# Antibody variants against a Brevundimonas DUF2007 protein

The antibody Fv covered a surface of strands and adjoining loops on its target, a DUF2007 domain-containing protein from Brevundimonas. Hydrophobic patches there lay among acidic side chains and exposed backbone. All structures and outcomes below were computed predictions, and nothing was measured.

Target sequence: MSYLVTYEAGEKDLATCVSDDRAALRLAALFEAQGLTGVIIQDGGTGEVFSPVAFRLRCGQGSQATRGVD

Starting design: VH: EVQLVQSGAEVKKPGASVKVSCKASGYDFTRFATHWVRQAPGQGLEWIGYILVSLGRITYRRKFQGRVTMTADTSTSTVYMELSSLRSEDTAVYYCARSFNFSGALGYWGQGTLVTVSS VL: DVQVTQSPSSLSASVGDRVTITCRSSQSVLQSNGVYFFSWYLHKPGKAPQLLIYEASNRASGVPDRFSGSGSGTDFTLTISSLQPEDFATYYCQQSYGLPLTFGQGTKVEIK

Here is the predicted structure of the unmutated complex.
């Protein structure tokens, strides 16, 4: 499942494609940590768009810990 | 089924404003960019901008900056494009369109709204 | 801005002919996943544009297989292998890699 992670660069959006939801979240977090604005995640198959917060919440059910130790 | 249905034709005088509606059905329109594209008589297709409702994101092509306003009404699943200070060269068919996938190809189109600007 | 230059501006052809339309982008429209953000549309007077090809080479749903697209570098081609009477239309290419979205100027295909 592919995602496009974009951010605003003046009048243009700049984007990087990633192959899974965890990669999309990590890249979005990296962009936000760099102070980039307008960070969004877009589903590759449908074009549906998410904020990083909305995407993390959507994916939080699937990121359950298998163990809390080590 | 994805559908985009636009408001009817408009005739306006120079200096007036026009507001074209685009009612979306069959999908959550707030989660997809809605683009506006126009075609003046004898001319090609020209992108005007897009609105992305869920994120409050709007981008206008520079030549329209200051004359175009895009808004939405989530209760009616409708996007609006308003173009002010109309000139005769704004005579065109105006289309709303939605992307097909993340590549930005415009896969779904409204039927078009003819806006005629004449004295 | 990414400029897209389309040729020819018009052509006349007979039913059954092979038709080729080309576009060139002023810069790369290749995304990091190796996919071109480039599409082709058919537009008839009084109708909405219809997506024919997305990602340079994929046919949209319901598009006949006589339509094919290809791309290499910044050069893109739409081919109609055997022109039919309903293919009389104006064709546009479009890049969607960057904003503003930009279209080629169009190719009017007239059937003799």
């Amino acid at each position: 499942m592919s995602y496009l992670v974009t951010y605003e660069a003046g009048e243009k959006d700049l984007a990087t494609c990633v192959s899974d939801d965890r990669a999309a979240l990590r890249l979005a977090a990296l962009f936000e940590a760099q102070g980039l604005t307008g960070v969004i995640i877009q589903d590759g198959g449908t074009g549906e768009v998410f904020s990083p917060v909305a995407f993390r919440l959507r994916c939080g059910q699937g990121s359950q810990a298998t163990r809390g130790v080590d | 089924e994805v559908q985009l249905v636009q408001s009817g034709a408009e005739v306006k005088k120079p200096g007036a404003s026009v507001k074209v509606s685009c009612k979306a059905s069959g999908y959550d329109f707030t989660r997809f960019a809605t683009h506006w594209v126009r075609q003046a008589p004898g001319q090609g297709l020209e992108w005007i901008g897009y609105i992305l409702v869920s994120l409050g994101r709007i981008t206008y092509r520079r030549k329209f900056q200051g004359r175009v306003t895009m808004t939405a009404d989530t209760s009616t699943s409708t996007v609006y494009m308003e173009l002010s200070s109309l000139r005769s060269e704004d005579t065109a068919v105006y289309y709303c369109a939605r992307s097909f996938n993340f590549s930005g190809a415009l896969g779904y189109w409204g039927q078009g709204t003819l806006v005629t600007v004449s004295s | 801005d990414v400029q897209v230059t389309q040729s020819p501006s018009s052509l006349s052809a007979s039913v059954g002919d092979r038709v080729t339309i080309t576009c060139r982008s002023s810069q790369s429209v290749l995304q990091s996943n190796g996919v071109y953000f480039f599409s082709w549309y058919l537009h008839k007077p009084g109708k909405a544009p219809q997506l024919l090809i997305y990602e340079a080479s994929n046919r949209a749903s319901g598009v006949p297989d006589r339509f094919s697209g290809s791309g290499s570098g910044t050069d893109f081609t739409l081919t109609i292998s055997s022109l039919q009477p309903e293919d009389f239309a104006t064709y546009y290419c479009q890049q969607s890699y960057g904003l503003p979205l930009t279209f080629g100027q169009g190719t009017k295909v007239e059937i003799k």

Numbering is sequential along each chain, without an antibody scheme. Each mutant was made from and compared with the best design so far.

## 1. Heavy arginine 57 to asparagine

The verdict on heavy arginine 57 to asparagine was reduced predicted binding. In CDR-H2, the arginine had formed a salt bridge with target Glu8 and a hydrogen bond to the target Gly38 backbone. The mutant could not be placed reliably, but a short, neutral amide probably could not replace those interactions.

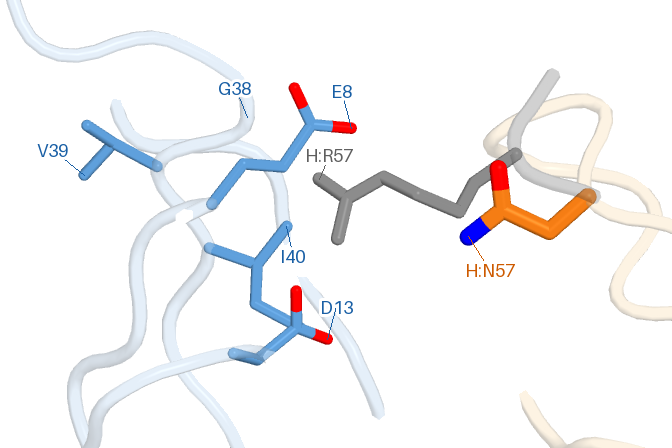
Heavy arginine 57 (gray) to asparagine (orange), near target Glu8, Asp13 and Gly38 (blue). Dashes in these pictures mark polar contacts in a single prediction; some don't hold up in repeat predictions, and the text doesn't count them.

## 2. Heavy positions 31, 52 and 57

With heavy arginine 31 to tyrosine, leucine 52 to arginine and arginine 57 to threonine, predicted binding went down sharply. Heavy Arg31 in CDR-H1 had paired with target Glu48, heavy Leu52 in CDR-H2 had covered target Val49, and heavy Arg57 had paired with target Glu8. No dependable structure emerged. Lost salt bridges and a charge beside valine may both have contributed.

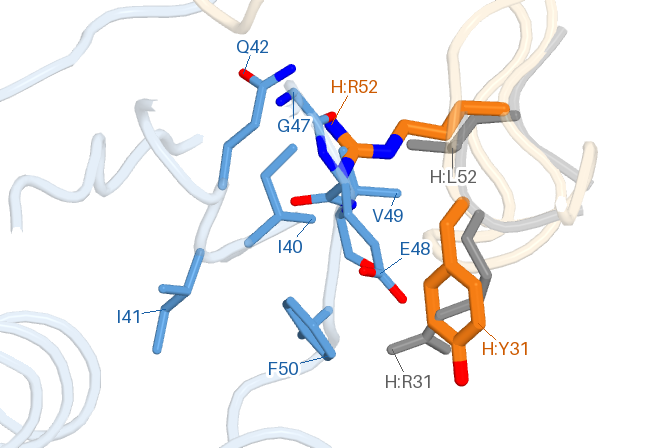
Heavy arginine 31 to tyrosine and leucine 52 to arginine, overlaid on the earlier pose near target Glu48, Val49 and Phe50.

## 3. Heavy asparagine 101 to histidine

Upon mutation of heavy asparagine 101 to histidine, the complex was predicted to form less readily. This CDR-H3 asparagine had only grazed target Gly44 through Gly47. A ring may have fitted poorly there, although the mutant's position was too uncertain to tell.

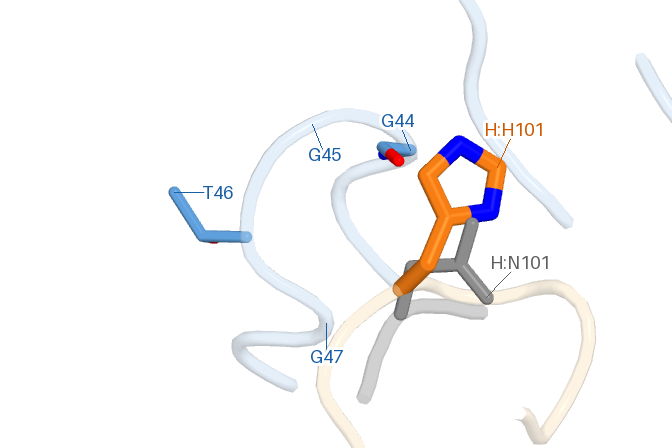
Heavy asparagine 101 to histidine, beside target Gly44 through Gly47.

## 4. Heavy leucine 55 to glutamine

The verdict on heavy leucine 55 to glutamine was improved predicted binding, and the mutation was kept. The CDR-H2 leucine had rested against target Ile40, Phe50 and Ser51, whereas glutamine lay against Ile40 and Val49. Heavy Arg31 lost a hydrogen bond to the target Val49 backbone. Glutamine may have suited the site by combining packing with a polar tip.

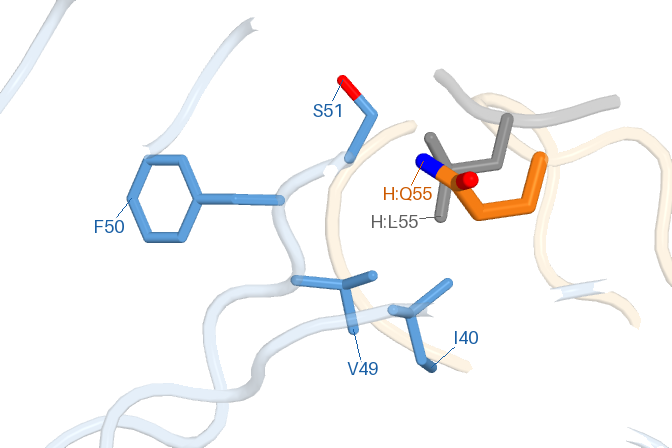
Heavy leucine 55 to glutamine, near target Ile40, Val49, Phe50 and Ser51.

## 5. Heavy phenylalanine 102 to tyrosine

With heavy phenylalanine 102 to tyrosine, predicted binding went down. The CDR-H3 ring had nestled among target Tyr3, Leu4, Cys17 and Gln42 through Gly44. Tyrosine kept these neighbours, reached target Ser2 and made a backbone hydrogen bond with Gly44, so the contacts did not explain the decline.

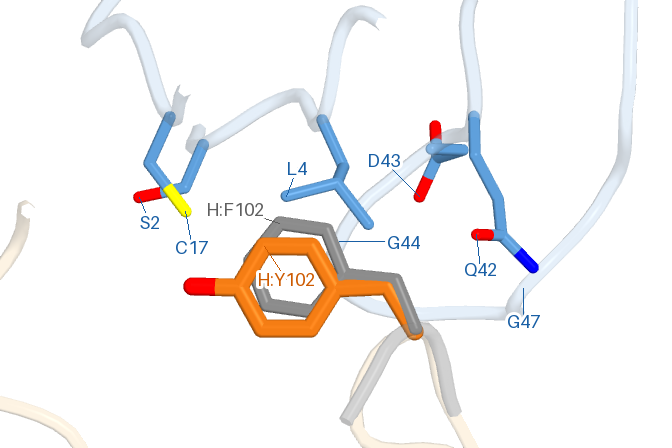
Heavy phenylalanine 102 to tyrosine, among target Ser2, Leu4, Cys17 and Gly44.

## 6. Heavy tyrosine 50 to lysine

Upon mutation of heavy tyrosine 50 to lysine, the complex was predicted to form more readily, and lysine was carried forward. The CDR-H2 tyrosine had hydrogen-bonded to target Asp13, which lysine only brushed. Attraction to this acidic region, which needs no close contact, may have outweighed the lost bond.

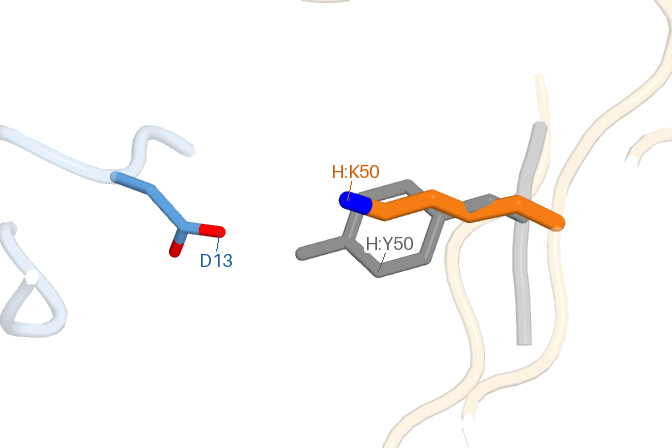
Heavy tyrosine 50 to lysine, beside target Asp13.

## 7. Heavy glutamine 55 to leucine

The verdict on returning heavy glutamine 55 to leucine was reduced predicted binding. Leucine kept target Ile40 but exchanged Val49 for Ser51. Although heavy Phe102 gained contacts with target Gln42 and Gly44, the preference for glutamine matched mutant 4.

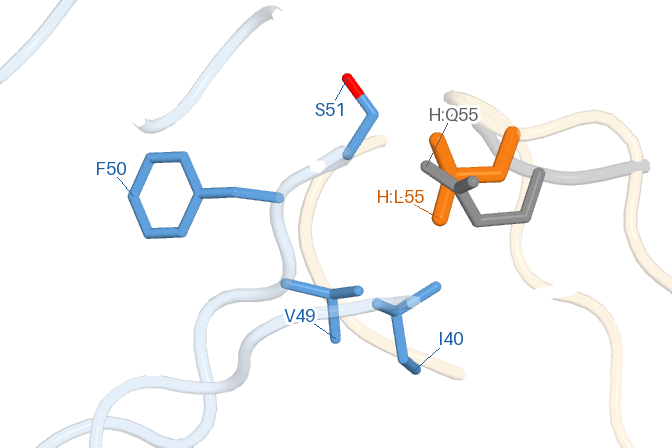
Heavy glutamine 55 to leucine, near target Ile40, Val49 and Ser51.

## 8. Heavy position 55, light positions 97 and 100

With heavy glutamine 55 to leucine, light tyrosine 97 to serine and light proline 100 to arginine, predicted binding went down. Neither CDR-L3 position had touched the target consistently. Arginine now formed a salt bridge with target Glu11, while serine stayed unengaged. Heavy Leu55 lacked the target Val49 contact, and light Gln31 left target Leu4. Leucine, unfavorable alone, could have accounted for the decline.

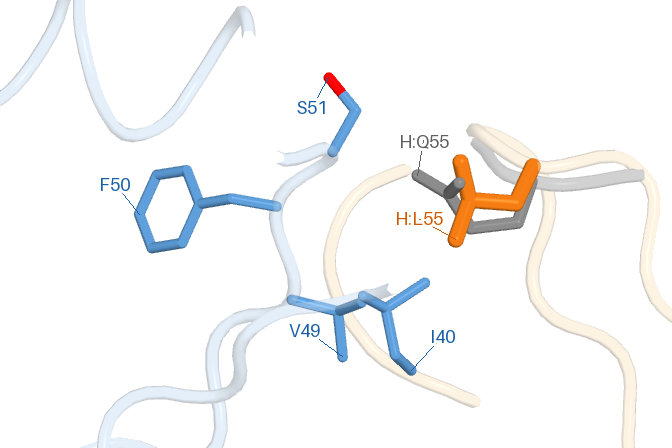
Heavy glutamine 55 to leucine, with target Ile40 and Val49 through Ser51.

## 9. Heavy phenylalanine 102 to tyrosine

Upon mutation of heavy phenylalanine 102 to tyrosine, now alongside heavy Lys50, the complex was again predicted to form less readily. Tyrosine added contact with target Gln42 and a backbone hydrogen bond with Gly44, and light Gln31 reached target Cys17. Partly burying the hydroxyl may have carried a cost that the contacts did not reveal.

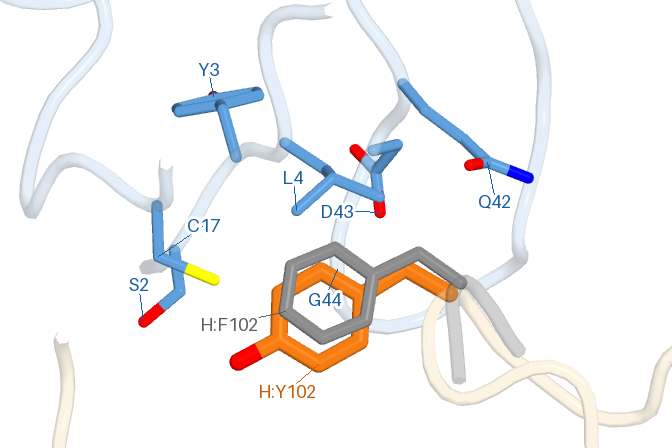
Heavy phenylalanine 102 to tyrosine, among target Tyr3, Cys17, Gln42 and Gly44.

## 10. Light phenylalanine 37 to isoleucine

The verdict on light phenylalanine 37 to isoleucine was greatly reduced predicted binding. The CDR-L1 ring had made only glancing contact with target Leu4, too little to explain the loss, and the mutant had no reliable placement. The ring may have supported the surrounding binding loops.

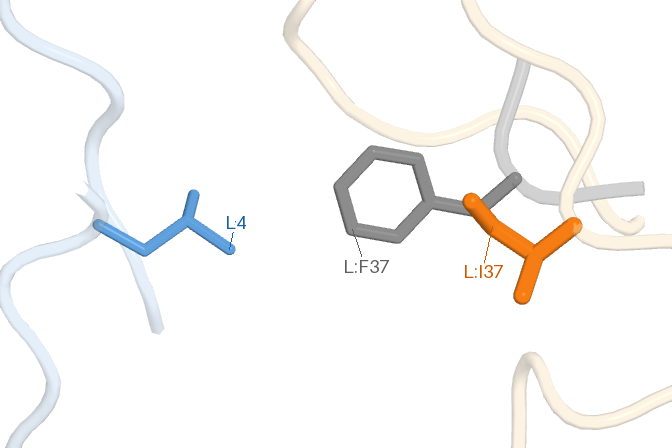
Light phenylalanine 37 to isoleucine, beside target Leu4.

## 11. Heavy arginine 57 to histidine

With heavy arginine 57 to histidine, predicted binding went down. Salt bridges to target Glu8 and Asp13 gave way to packing against Gly38, and heavy Gln55 lost target Val49. Like asparagine, histidine probably lacked the reach and charge for this site.

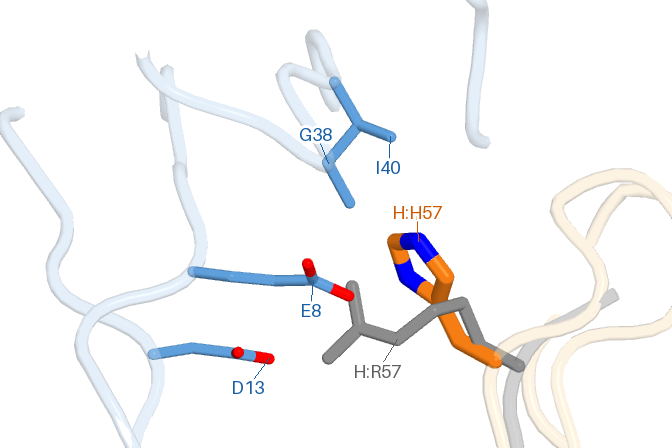
Heavy arginine 57 to histidine, near target Glu8, Asp13 and Gly38.

## 12. Heavy positions 57 and 102

Upon mutation of heavy arginine 57 to tryptophan and phenylalanine 102 to tyrosine, the complex was predicted to form far less readily. Tryptophan lay against target Glu8, Gly38 and Ile40 without salt bridges, while tyrosine gained target Gln42 but lost Ser2, Tyr3 and Cys17. Heavy Arg62, light Gln31 and light Ser32 also lost contacts, suggesting a wider disturbance.

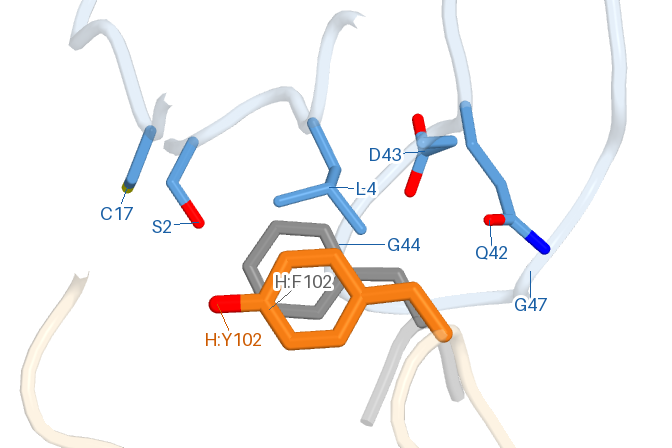
Heavy phenylalanine 102 to tyrosine, near target Ser2, Leu4, Cys17 and Gln42.

## 13. Heavy positions 55 and 102

The verdict on heavy glutamine 55 to leucine with phenylalanine 102 to tyrosine was greatly reduced predicted binding. Leucine again traded target Val49 for Ser51. Tyrosine hydrogen-bonded to target Ser2 and reached Gln42 but left Leu4. Each mutation had been unfavorable alone, and their costs appeared to accumulate.

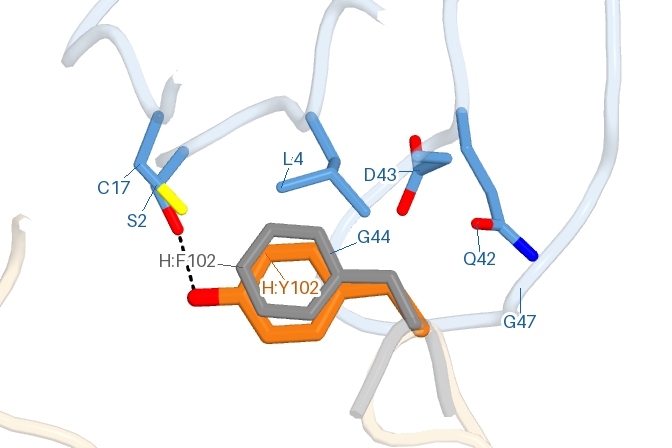
Heavy phenylalanine 102 to tyrosine, with target Ser2, Leu4 and Gln42.

## 14. Heavy positions 31 and 99

With heavy arginine 31 to tyrosine and serine 99 to threonine, predicted binding went down steeply. Tyrosine preserved the backbone hydrogen bond with target Val49 but lost the Glu48 salt bridge and Phe50 contact. In CDR-H3, threonine skimmed target Thr46 as serine had. The contacts pointed to heavy position 31, although neither mutation was tested alone.

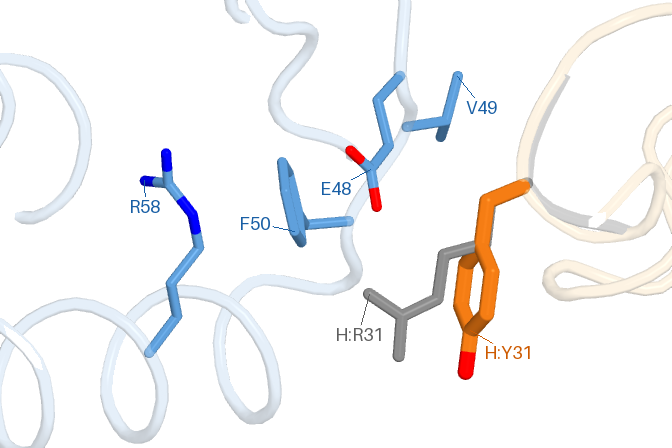
Heavy arginine 31 to tyrosine, near target Glu48, Val49 and Phe50.

## 15. Light positions 34, 97 and 100

Upon mutation of light glycine 34 to isoleucine, tyrosine 97 to serine and proline 100 to arginine, the complex was predicted to form more readily, and all were kept. None of these positions had made lasting contact, and afterwards only arginine grazed target Glu11.

Elsewhere, heavy Phe102 gained target Gln42 and a backbone hydrogen bond with Gly44, light Gln31 reached target Ala15, and light Asn33 left target Cys17. The benefit may have come indirectly from altered loop shape, and no single mutation could be credited.

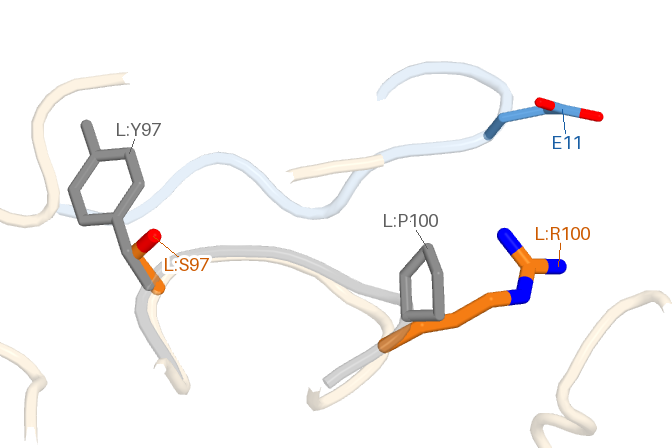
Light proline 100 to arginine and tyrosine 97 to serine, with target Glu11.

## 16. Heavy arginine 98 to lysine

The verdict on heavy arginine 98 to lysine was reduced predicted binding. At the base of CDR-H3, both side chains scarcely reached target Thr46, leaving the result unexplained by contacts. Conserving the charge was not enough.

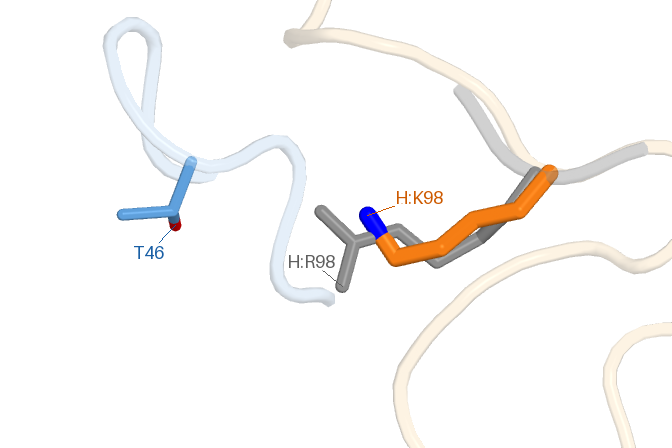
Heavy arginine 98 to lysine, beside target Thr46.

## 17. Heavy positions 31, 55 and 102

With heavy arginine 31 to serine, glutamine 55 to leucine and phenylalanine 102 to tyrosine, predicted binding went down. Serine lost the target Glu48 salt bridge and Phe50 contact, leucine lost target Val49, and tyrosine lost target Cys17 and the Gly44 hydrogen bond. Heavy Asp28 also approached target Glu48, possibly adding repulsion. These effects could not be separated.

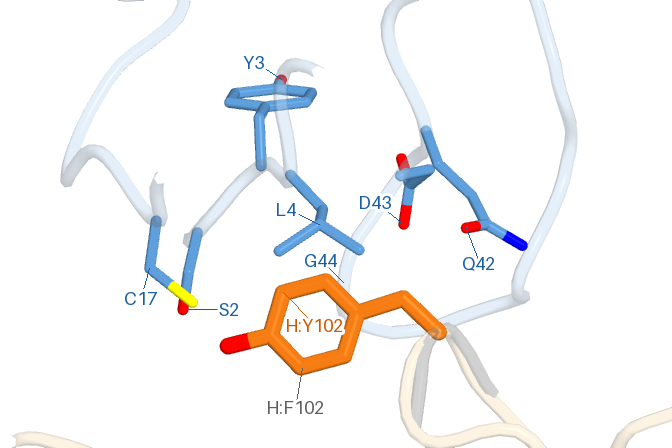
Heavy phenylalanine 102 to tyrosine, among target Leu4, Cys17 and Gly44.

## 18. Heavy position 102, light position 29

Upon mutation of heavy phenylalanine 102 to tyrosine and light valine 29 to serine, the complex was predicted to form more readily, and both were kept. Tyrosine retained the ring's packing but lost the backbone hydrogen bond with target Gly44. Light position 29, in CDR-L1, had no persistent contact before or after.

Nearby, light Asn33 gained a hydrogen bond to target Thr16 and light Ile34 met target Leu14, while light Gln31 left target Ala15. Heavy Gln55 reached target Ser51, and heavy Arg31 lost its salt bridge. Since tyrosine alone had been unfavorable earlier, a rearranged CDR-L1 may have offset or accommodated it, but serine was never tested alone.

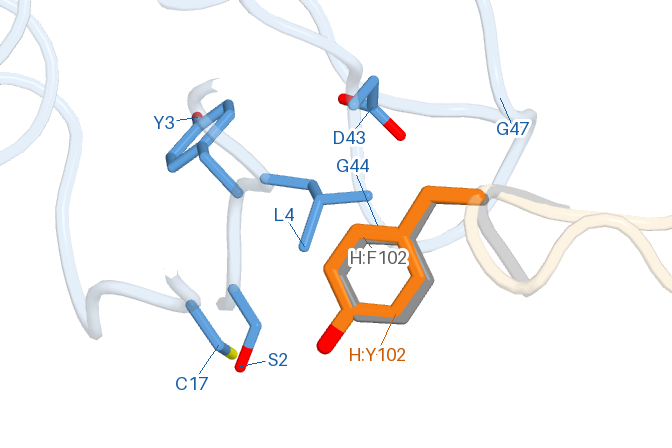
Heavy phenylalanine 102 to tyrosine, among target Tyr3, Leu4, Cys17 and Gly44.

## The final design and what the target favored

Mutant 18 was the best overall, with a confidently modelled interface and far better predicted binding than the start. It carried heavy Lys50, Gln55 and Tyr102 with light Ser29, Ile34, Ser97 and Arg100.

Final design: VH: EVQLVQSGAEVKKPGASVKVSCKASGYDFTRFATHWVRQAPGQGLEWIGKILVSQGRITYRRKFQGRVTMTADTSTSTVYMELSSLRSEDTAVYYCARSFNYSGALGYWGQGTLVTVSS VL: DVQVTQSPSSLSASVGDRVTITCRSSQSSLQSNIVYFFSWYLHKPGKAPQLLIYEASNRASGVPDRFSGSGSGTDFTLTISSLQPEDFATYYCQQSSGLRLTFGQGTKVEIK

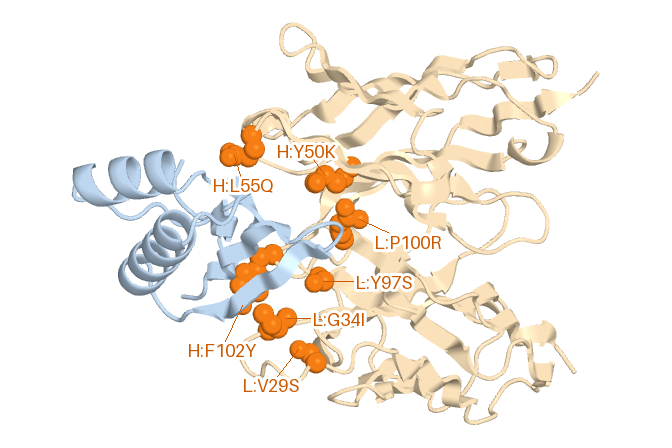
The final complex, with the target pale blue, the binder pale orange and side chains that differ from the start as orange spheres.

The predictions favored an interface with an aromatic ring at heavy 102, set among target Leu4, Cys17 and Gln42 through Gly44. Phenylalanine was preferred in direct comparisons, and tyrosine advanced only alongside light Ser29. Heavy Arg31, Phe32 and Leu52 covered target Thr46 through Val49, with glutamine preferred at heavy 55 beside target Ile40 and Val49.

Near acidic target Glu8, Glu11 and Asp13, the predictions favored long, positive side chains: heavy Lys50 and Arg57, although the latter finally engaged target Gly38 instead. In the final model, heavy Arg62 and light Arg100 supplied the salt bridges, and the light loops hydrogen-bonded along target Asp13, Ala15 and Thr16.

The predictions argued against leucine at heavy 55, against removing heavy Arg57 and, less certainly, against replacing heavy Arg31. They also favored keeping light Phe37, heavy Arg98 and heavy Asn101, where the substitutions tried were costly despite minimal contact with the target.